The target was a TetR/AcrR family transcriptional regulator from Actinomycetes.

Target sequence: MSSQHQESGAESAGAAAGAAPSRALRADAERNRARLVEAARSVFAETGVDSPLENIAERAGVGIATLYRRFPTREELIAATYEAKMAEITDFTEEALHAPDAWTGLRDCIERFCAMQSENRGFSSAVIMALPVPAVVPPHRERLRTNLAALIERAQEEGSLRDDFVLEDITLLMMATGGILRVTREAAPHAWRRLLAYQLEAFRTPGSAGPADPLPTAPTAMQLRRAAEAHRARLRQSPPASSPVG

Starting binder sequence: GREEKIFGKEMLKPLITWVSILGIKLTADEYQALADYAQELIDAAAEDGDEELEAELELPYNYFEAMADYVANQ

All structures and binding effects described here came from computation, not from measurement.

With L15A, the predicted association of the binder with the target deteriorated. Leu15, in the binder's first helix, had rested against the target's Met175. Alanine still reached that methionine, and binder Ile6 picked up target Leu235, but a methyl group presumably buried too little surface to stand in for leucine. The starting design remained the incumbent.

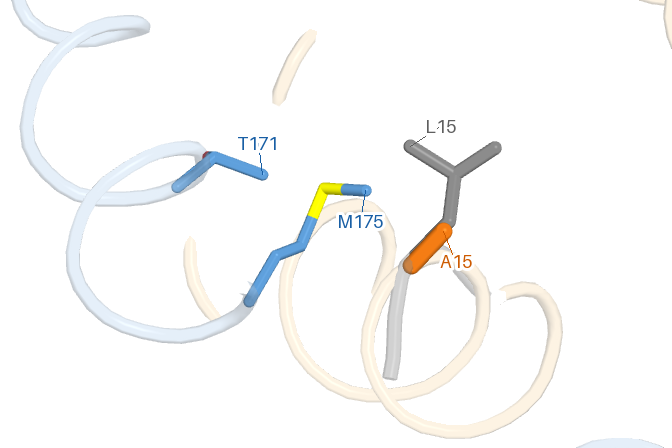
L15A beside target Thr171 and Met175, with the old side chain in gray, the new one in orange and target residues in blue. Only one of the repeated predictions is pictured each time, with dashes for its possible hydrogen bonds; the description keeps to bonds found in a majority of the models.

Incorporating P14D was predicted to boost affinity, and this variant became the incumbent. In the first helix, Pro14 had lain against target Met175, whereas aspartate formed a salt bridge with target Arg182. Binder Ile6 also met target Leu235. The charge pairing, perhaps helped by removing a proline from a helix, apparently outweighed some losses: binder Ile16 left target Ser125, and binder Thr17 and Trp18 gave up hydrogen bonds to the Ser125 backbone and Gln117, respectively.

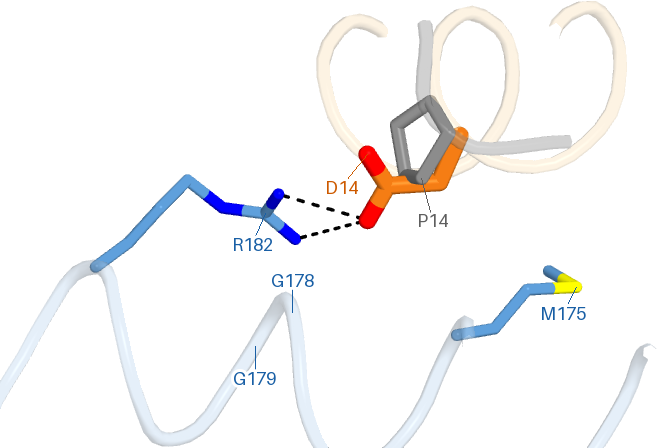
P14D with target Met175, Gly178, Gly179 and Arg182.

The L15Y variant was computed to be affinity-neutral, so leucine stayed. Tyrosine kept the contact with target Met175 and extended to Thr171, which binder Trp18 now touched as well. Taken with the alanine result, this suggested that position 15 needed some hydrophobic bulk but gained nothing from exceeding leucine.

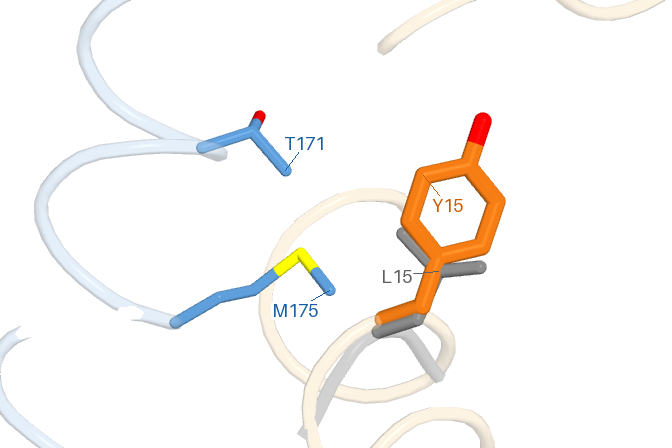
L15Y next to target Thr171 and Met175.

S20N appeared to help binding in the model and was carried forward alongside P14D. Ser20, in the first helix, had touched target Ile128 and hydrogen-bonded through its backbone to Arg141. Asparagine kept both interactions, settled against target Tyr82, and added hydrogen bonds to that tyrosine and the backbone of Val136. Binder Ile16 and Thr17 also recovered their contacts with target Ser125. The amide, able both to donate and to accept, probably satisfied polar groups beyond serine's reach.

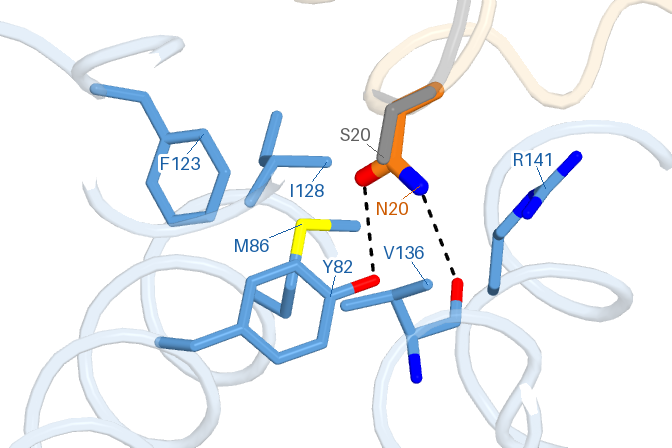
S20N among target Tyr82, Met86, Phe123, Ile128, Val136 and Arg141.

Relative to the incumbent, R2S made the predicted interaction neither stronger nor weaker, and it was not kept. Arg2, at the start of the first helix, had only grazed target Leu235, Ser238 and Pro239, and serine made no persistent contact. So loose an association evidently cost little to give up.

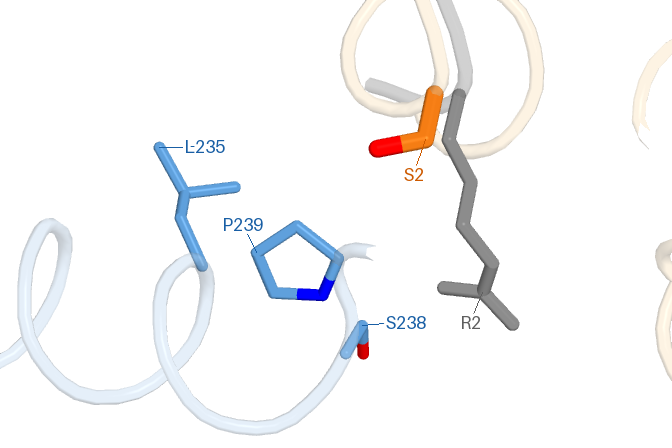
R2S near target Leu235, Ser238 and Pro239.

With E51A, the modelled association seemed to hold, and the incumbent stood. Neither glutamate nor alanine at this position in the binder's third helix engaged the target consistently. Binder Trp18 lost its packing against target Gln117, without apparent penalty.

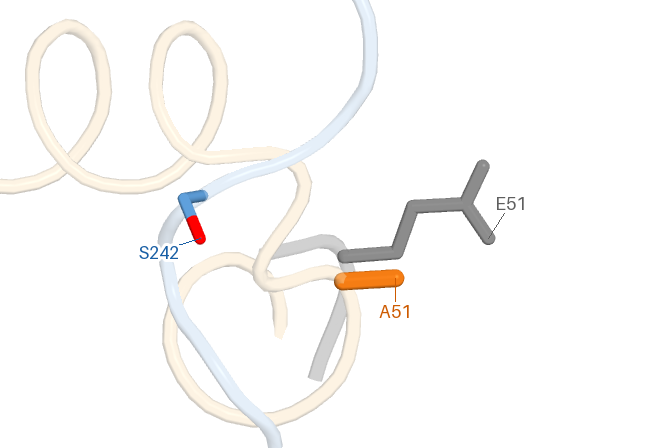
E51A in the vicinity of target Ser242.

Introducing I21Q was predicted to reduce affinity sharply, and the variant was discarded. Ile21, in the first helix, had nestled against target Ile89 and Phe123. The variant could not be placed on the target with confidence, so there were no new contacts to read. A likely explanation was that an amide entering this greasy patch would have to shed water without finding hydrogen-bond partners in return.

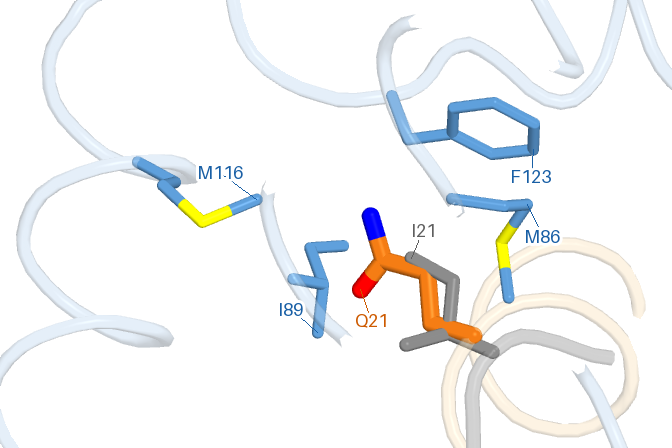
I21Q laid onto the earlier design's pose, with target Met86, Ile89, Met116 and Phe123.

N20V fell into the affinity-reducing class in the predictions, so asparagine stayed. Valine made nonpolar contacts with target Tyr82, Met86, Ile128 and Val136, and binder Ile21 reached Phe113, but the hydrogen bonds to Tyr82, Val136 and Arg141 all disappeared. Although hydrophobic side chains surrounded this site, filling it with carbon apparently could not compensate for leaving its polar groups unpaired.

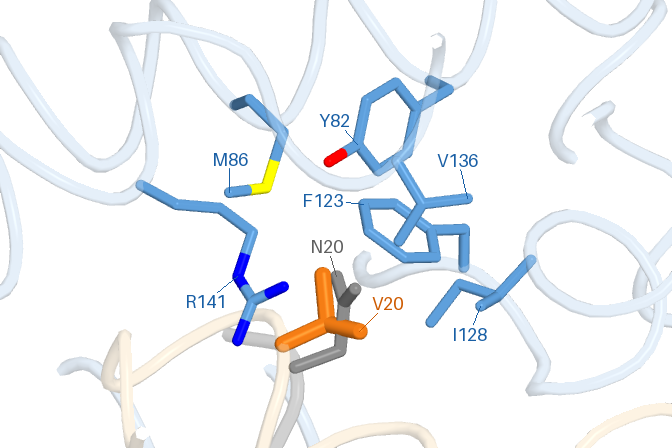
N20V among target Tyr82, Met86, Phe123, Ile128, Val136 and Arg141.

G49D looked binding-neutral in the model and was not adopted. Gly49 sat in a binder loop with no lasting target contact, and aspartate found none either, leaving the new charge with nothing on the target to pair with.

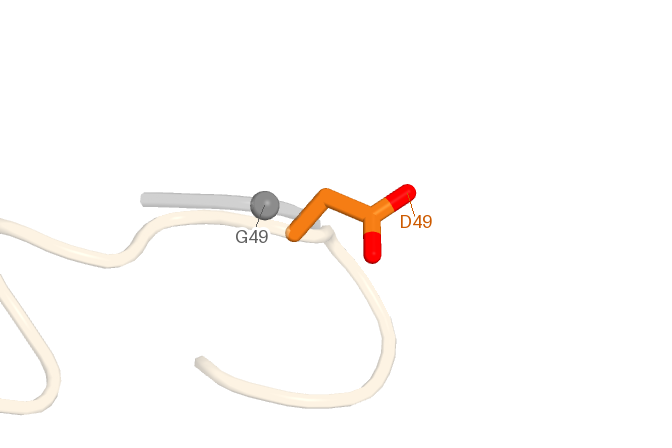
G49D, with no target residue close enough to be drawn.

Compared with the incumbent, K25E left the predicted strength of the interaction about the same, and lysine was retained. In the loop after the first helix, Lys25 had formed a salt bridge with target Glu142 while lying against the like-charged Arg145. Glutamate instead touched target Pro138 and sat near Glu142, again a like charge, while binder Arg2 gained a hydrogen bond to target Ser238. With both signs present on this part of the target, neither charge seemed to have a clear advantage.

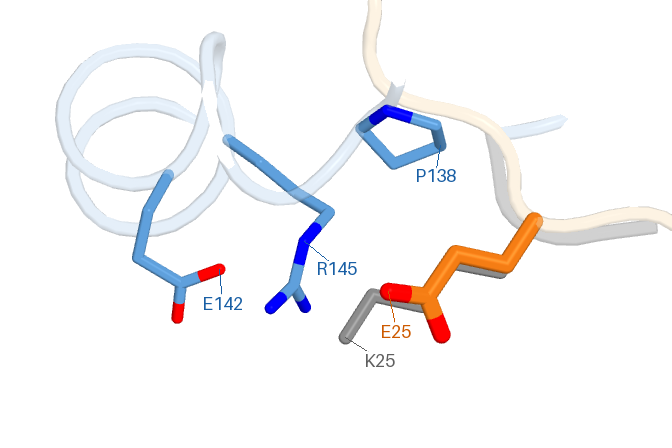
K25E with target Pro138, Glu142 and Arg145.

With E51D, the computed association again held, and the incumbent was unchanged. The shorter acid, like glutamate, had no regular partner on the target. As with alanine here, the distant packing of binder Trp18 on target Gln117 lapsed to no evident effect.

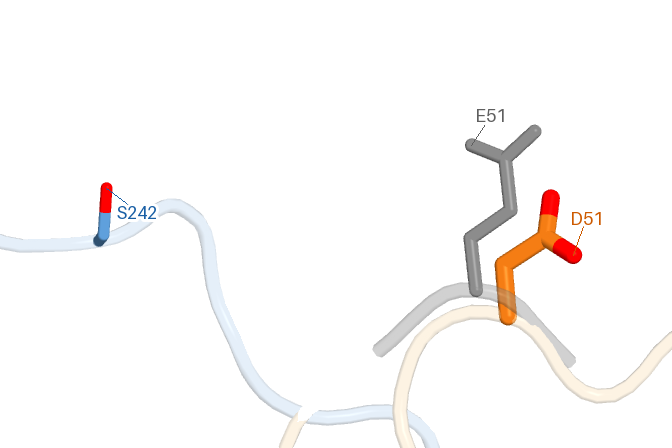
E51D in the vicinity of target Ser242.

Incorporating A66V was expected to lower affinity, and it was set aside. Ala66, in the third helix, had just brushed target Val133, and valine made firmer contact with it. The contacts alone did not explain the decline. The branched side chain may have crowded a close approach, or sat less comfortably in a helix than alanine.

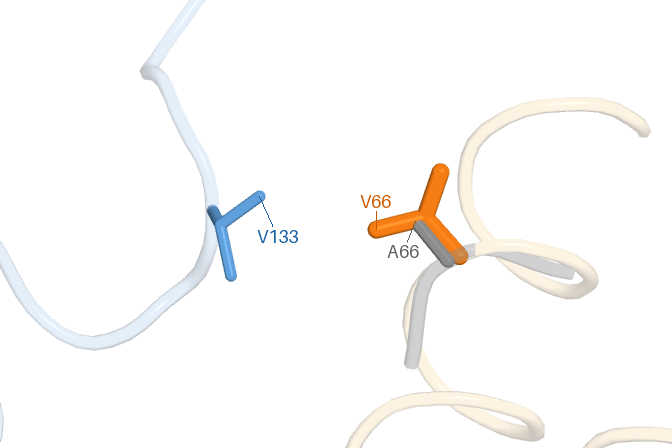
A66V facing target Val133.

The model classed N20Q as affinity-reducing, and Asn20 was kept. Glutamine preserved the packing on target Ile128 and the backbone hydrogen bond to Arg141, and it also bonded to that arginine through its side chain. Binder Glu10 gained a salt bridge with target Arg182. However, the links to Tyr82 and the Val136 backbone were gone. One extra methylene apparently carried the amide past the partners that asparagine had suited.

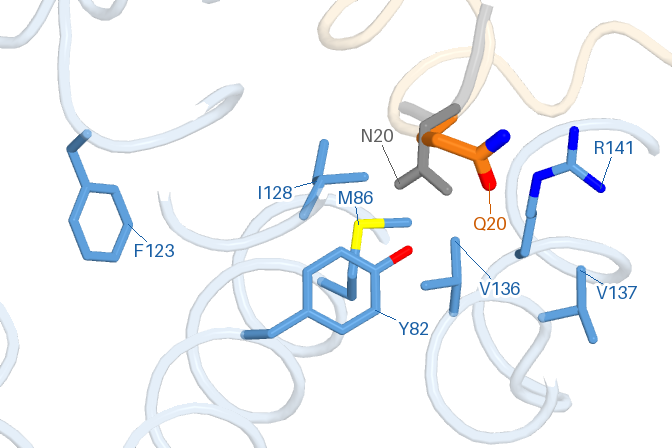
N20Q among target Tyr82, Ile128, Val136, Val137 and Arg141.

D14K seemed to hurt predicted binding severely and was rejected. In the incumbent, Asp14 lay against target Met175 and paired with Arg182; with lysine, no reliable binding arrangement emerged. The reversal would have removed the salt bridge and set a positive charge beside the arginine. That fitted the order at this position, with the acid ahead of neutral proline and the base far behind the acid.

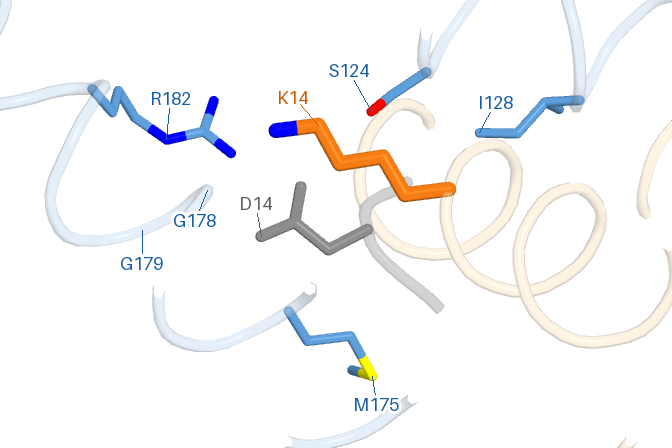
D14K with target Ser124, Ile128, Met175, Gly178, Gly179 and Arg182.

Against the incumbent, E51N neither strengthened nor weakened the modelled interaction, and it was passed over. Asparagine stayed clear of the target, as glutamate had. Binder Arg2 touched target Ser238 and binder Met67 touched Val137, while Trp18 again slipped from target Gln117. Position 51 appeared indifferent to the changes in charge and length tried there.

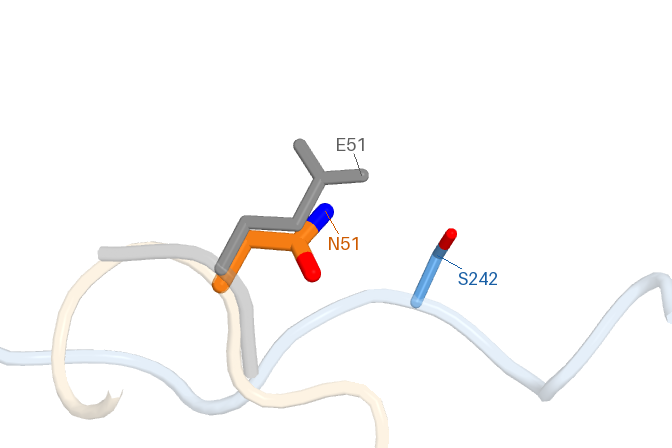
E51N in the vicinity of target Ser242.

With A66Y, the predicted association worsened, so alanine remained. Where Ala66 had skimmed target Val133, tyrosine lay against Pro134 and Ala135, which binder Tyr63 and Met67, respectively, now met too. Binder Trp18 gained target Thr171. But binder Asn20 lost its hydrogen bond to the Val136 backbone, Ile21 left Ile89, and Lys25 lost its salt bridge with Glu142. The ring seemed to have shifted the fit at the expense of established contacts, and together with valine it argued for a small residue here.

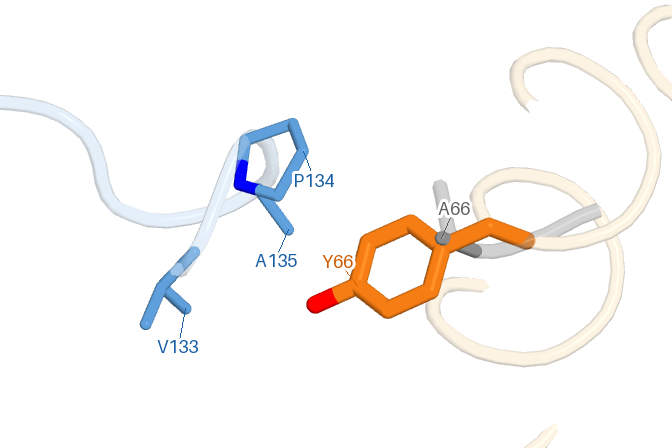
A66Y against target Val133, Pro134 and Ala135.

Introducing G49Y was not expected to alter affinity, and the incumbent stayed in place. Unlike glycine, tyrosine reached from the binder loop to target Pro244. That residue lay near the end of the target chain, probably in a mobile stretch where an extra contact was worth little.

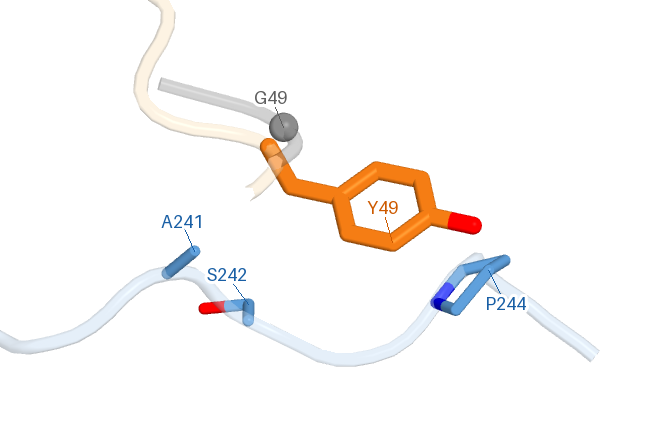
G49Y near target Ala241, Ser242 and Pro244.

W18I ranked as affinity-reducing in the predictions and was not taken up. Trp18, in the first helix, had spanned target Phe113, Gln117 and Met174. Isoleucine kept Met174 but otherwise turned to Thr171 and Met175. Binder Ile21 moved onto Phe113 and Met174, and Leu22 onto Met174, as though filling the vacancy. Meanwhile, binder Asn20 lost its hydrogen bonds to Val136 and Arg141, and Ile24 left target Leu167. The broad indole probably both filled this site and kept its neighbors in register.

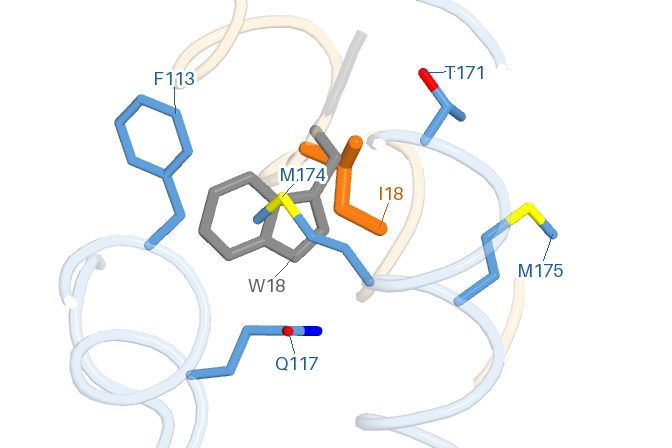
W18I with target Phe113, Gln117, Thr171, Met174 and Met175.

The best design overall carried P14D and N20 in place of the original serine (S20N). It was predicted to bind far better than the starting design, with a confidently modelled interface.

Final binder sequence: GREEKIFGKEMLKDLITWVNILGIKLTADEYQALADYAQELIDAAAEDGDEELEAELELPYNYFEAMADYVANQ

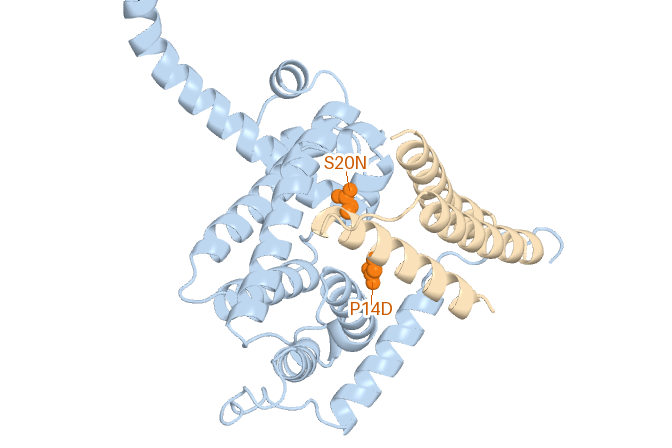
The whole final complex, with the target in pale blue, the binder in pale orange and the side chains that differ from the start as orange spheres.

The predictions favored a binder whose first helix combined hydrophobic packing with well-placed polar groups. They preferred a large aromatic residue at position 18 against target Phe113 and Met174, a nonpolar one at 21 against Ile89 and Phe123, and leucine-like bulk at 15 over Met175. Position 14 did best with an acid facing target Arg182, and position 20 with asparagine, whose length suited Tyr82 and the Val136 backbone. Binder Ile16, Leu22 and Ile24, along with the third-helix residues covering target Ile128, Met129, Val133 and Val137, completed the nonpolar surface, although they were never varied.

The changes to avoid, on these predictions, were a positive charge at 14, a polar residue at 21, smaller side chains at 15 or 18, a nonpolar or longer replacement for Asn20, and added bulk at 66. Positions 2, 25, 49 and 51 tolerated the replacements tried but offered no predicted gain.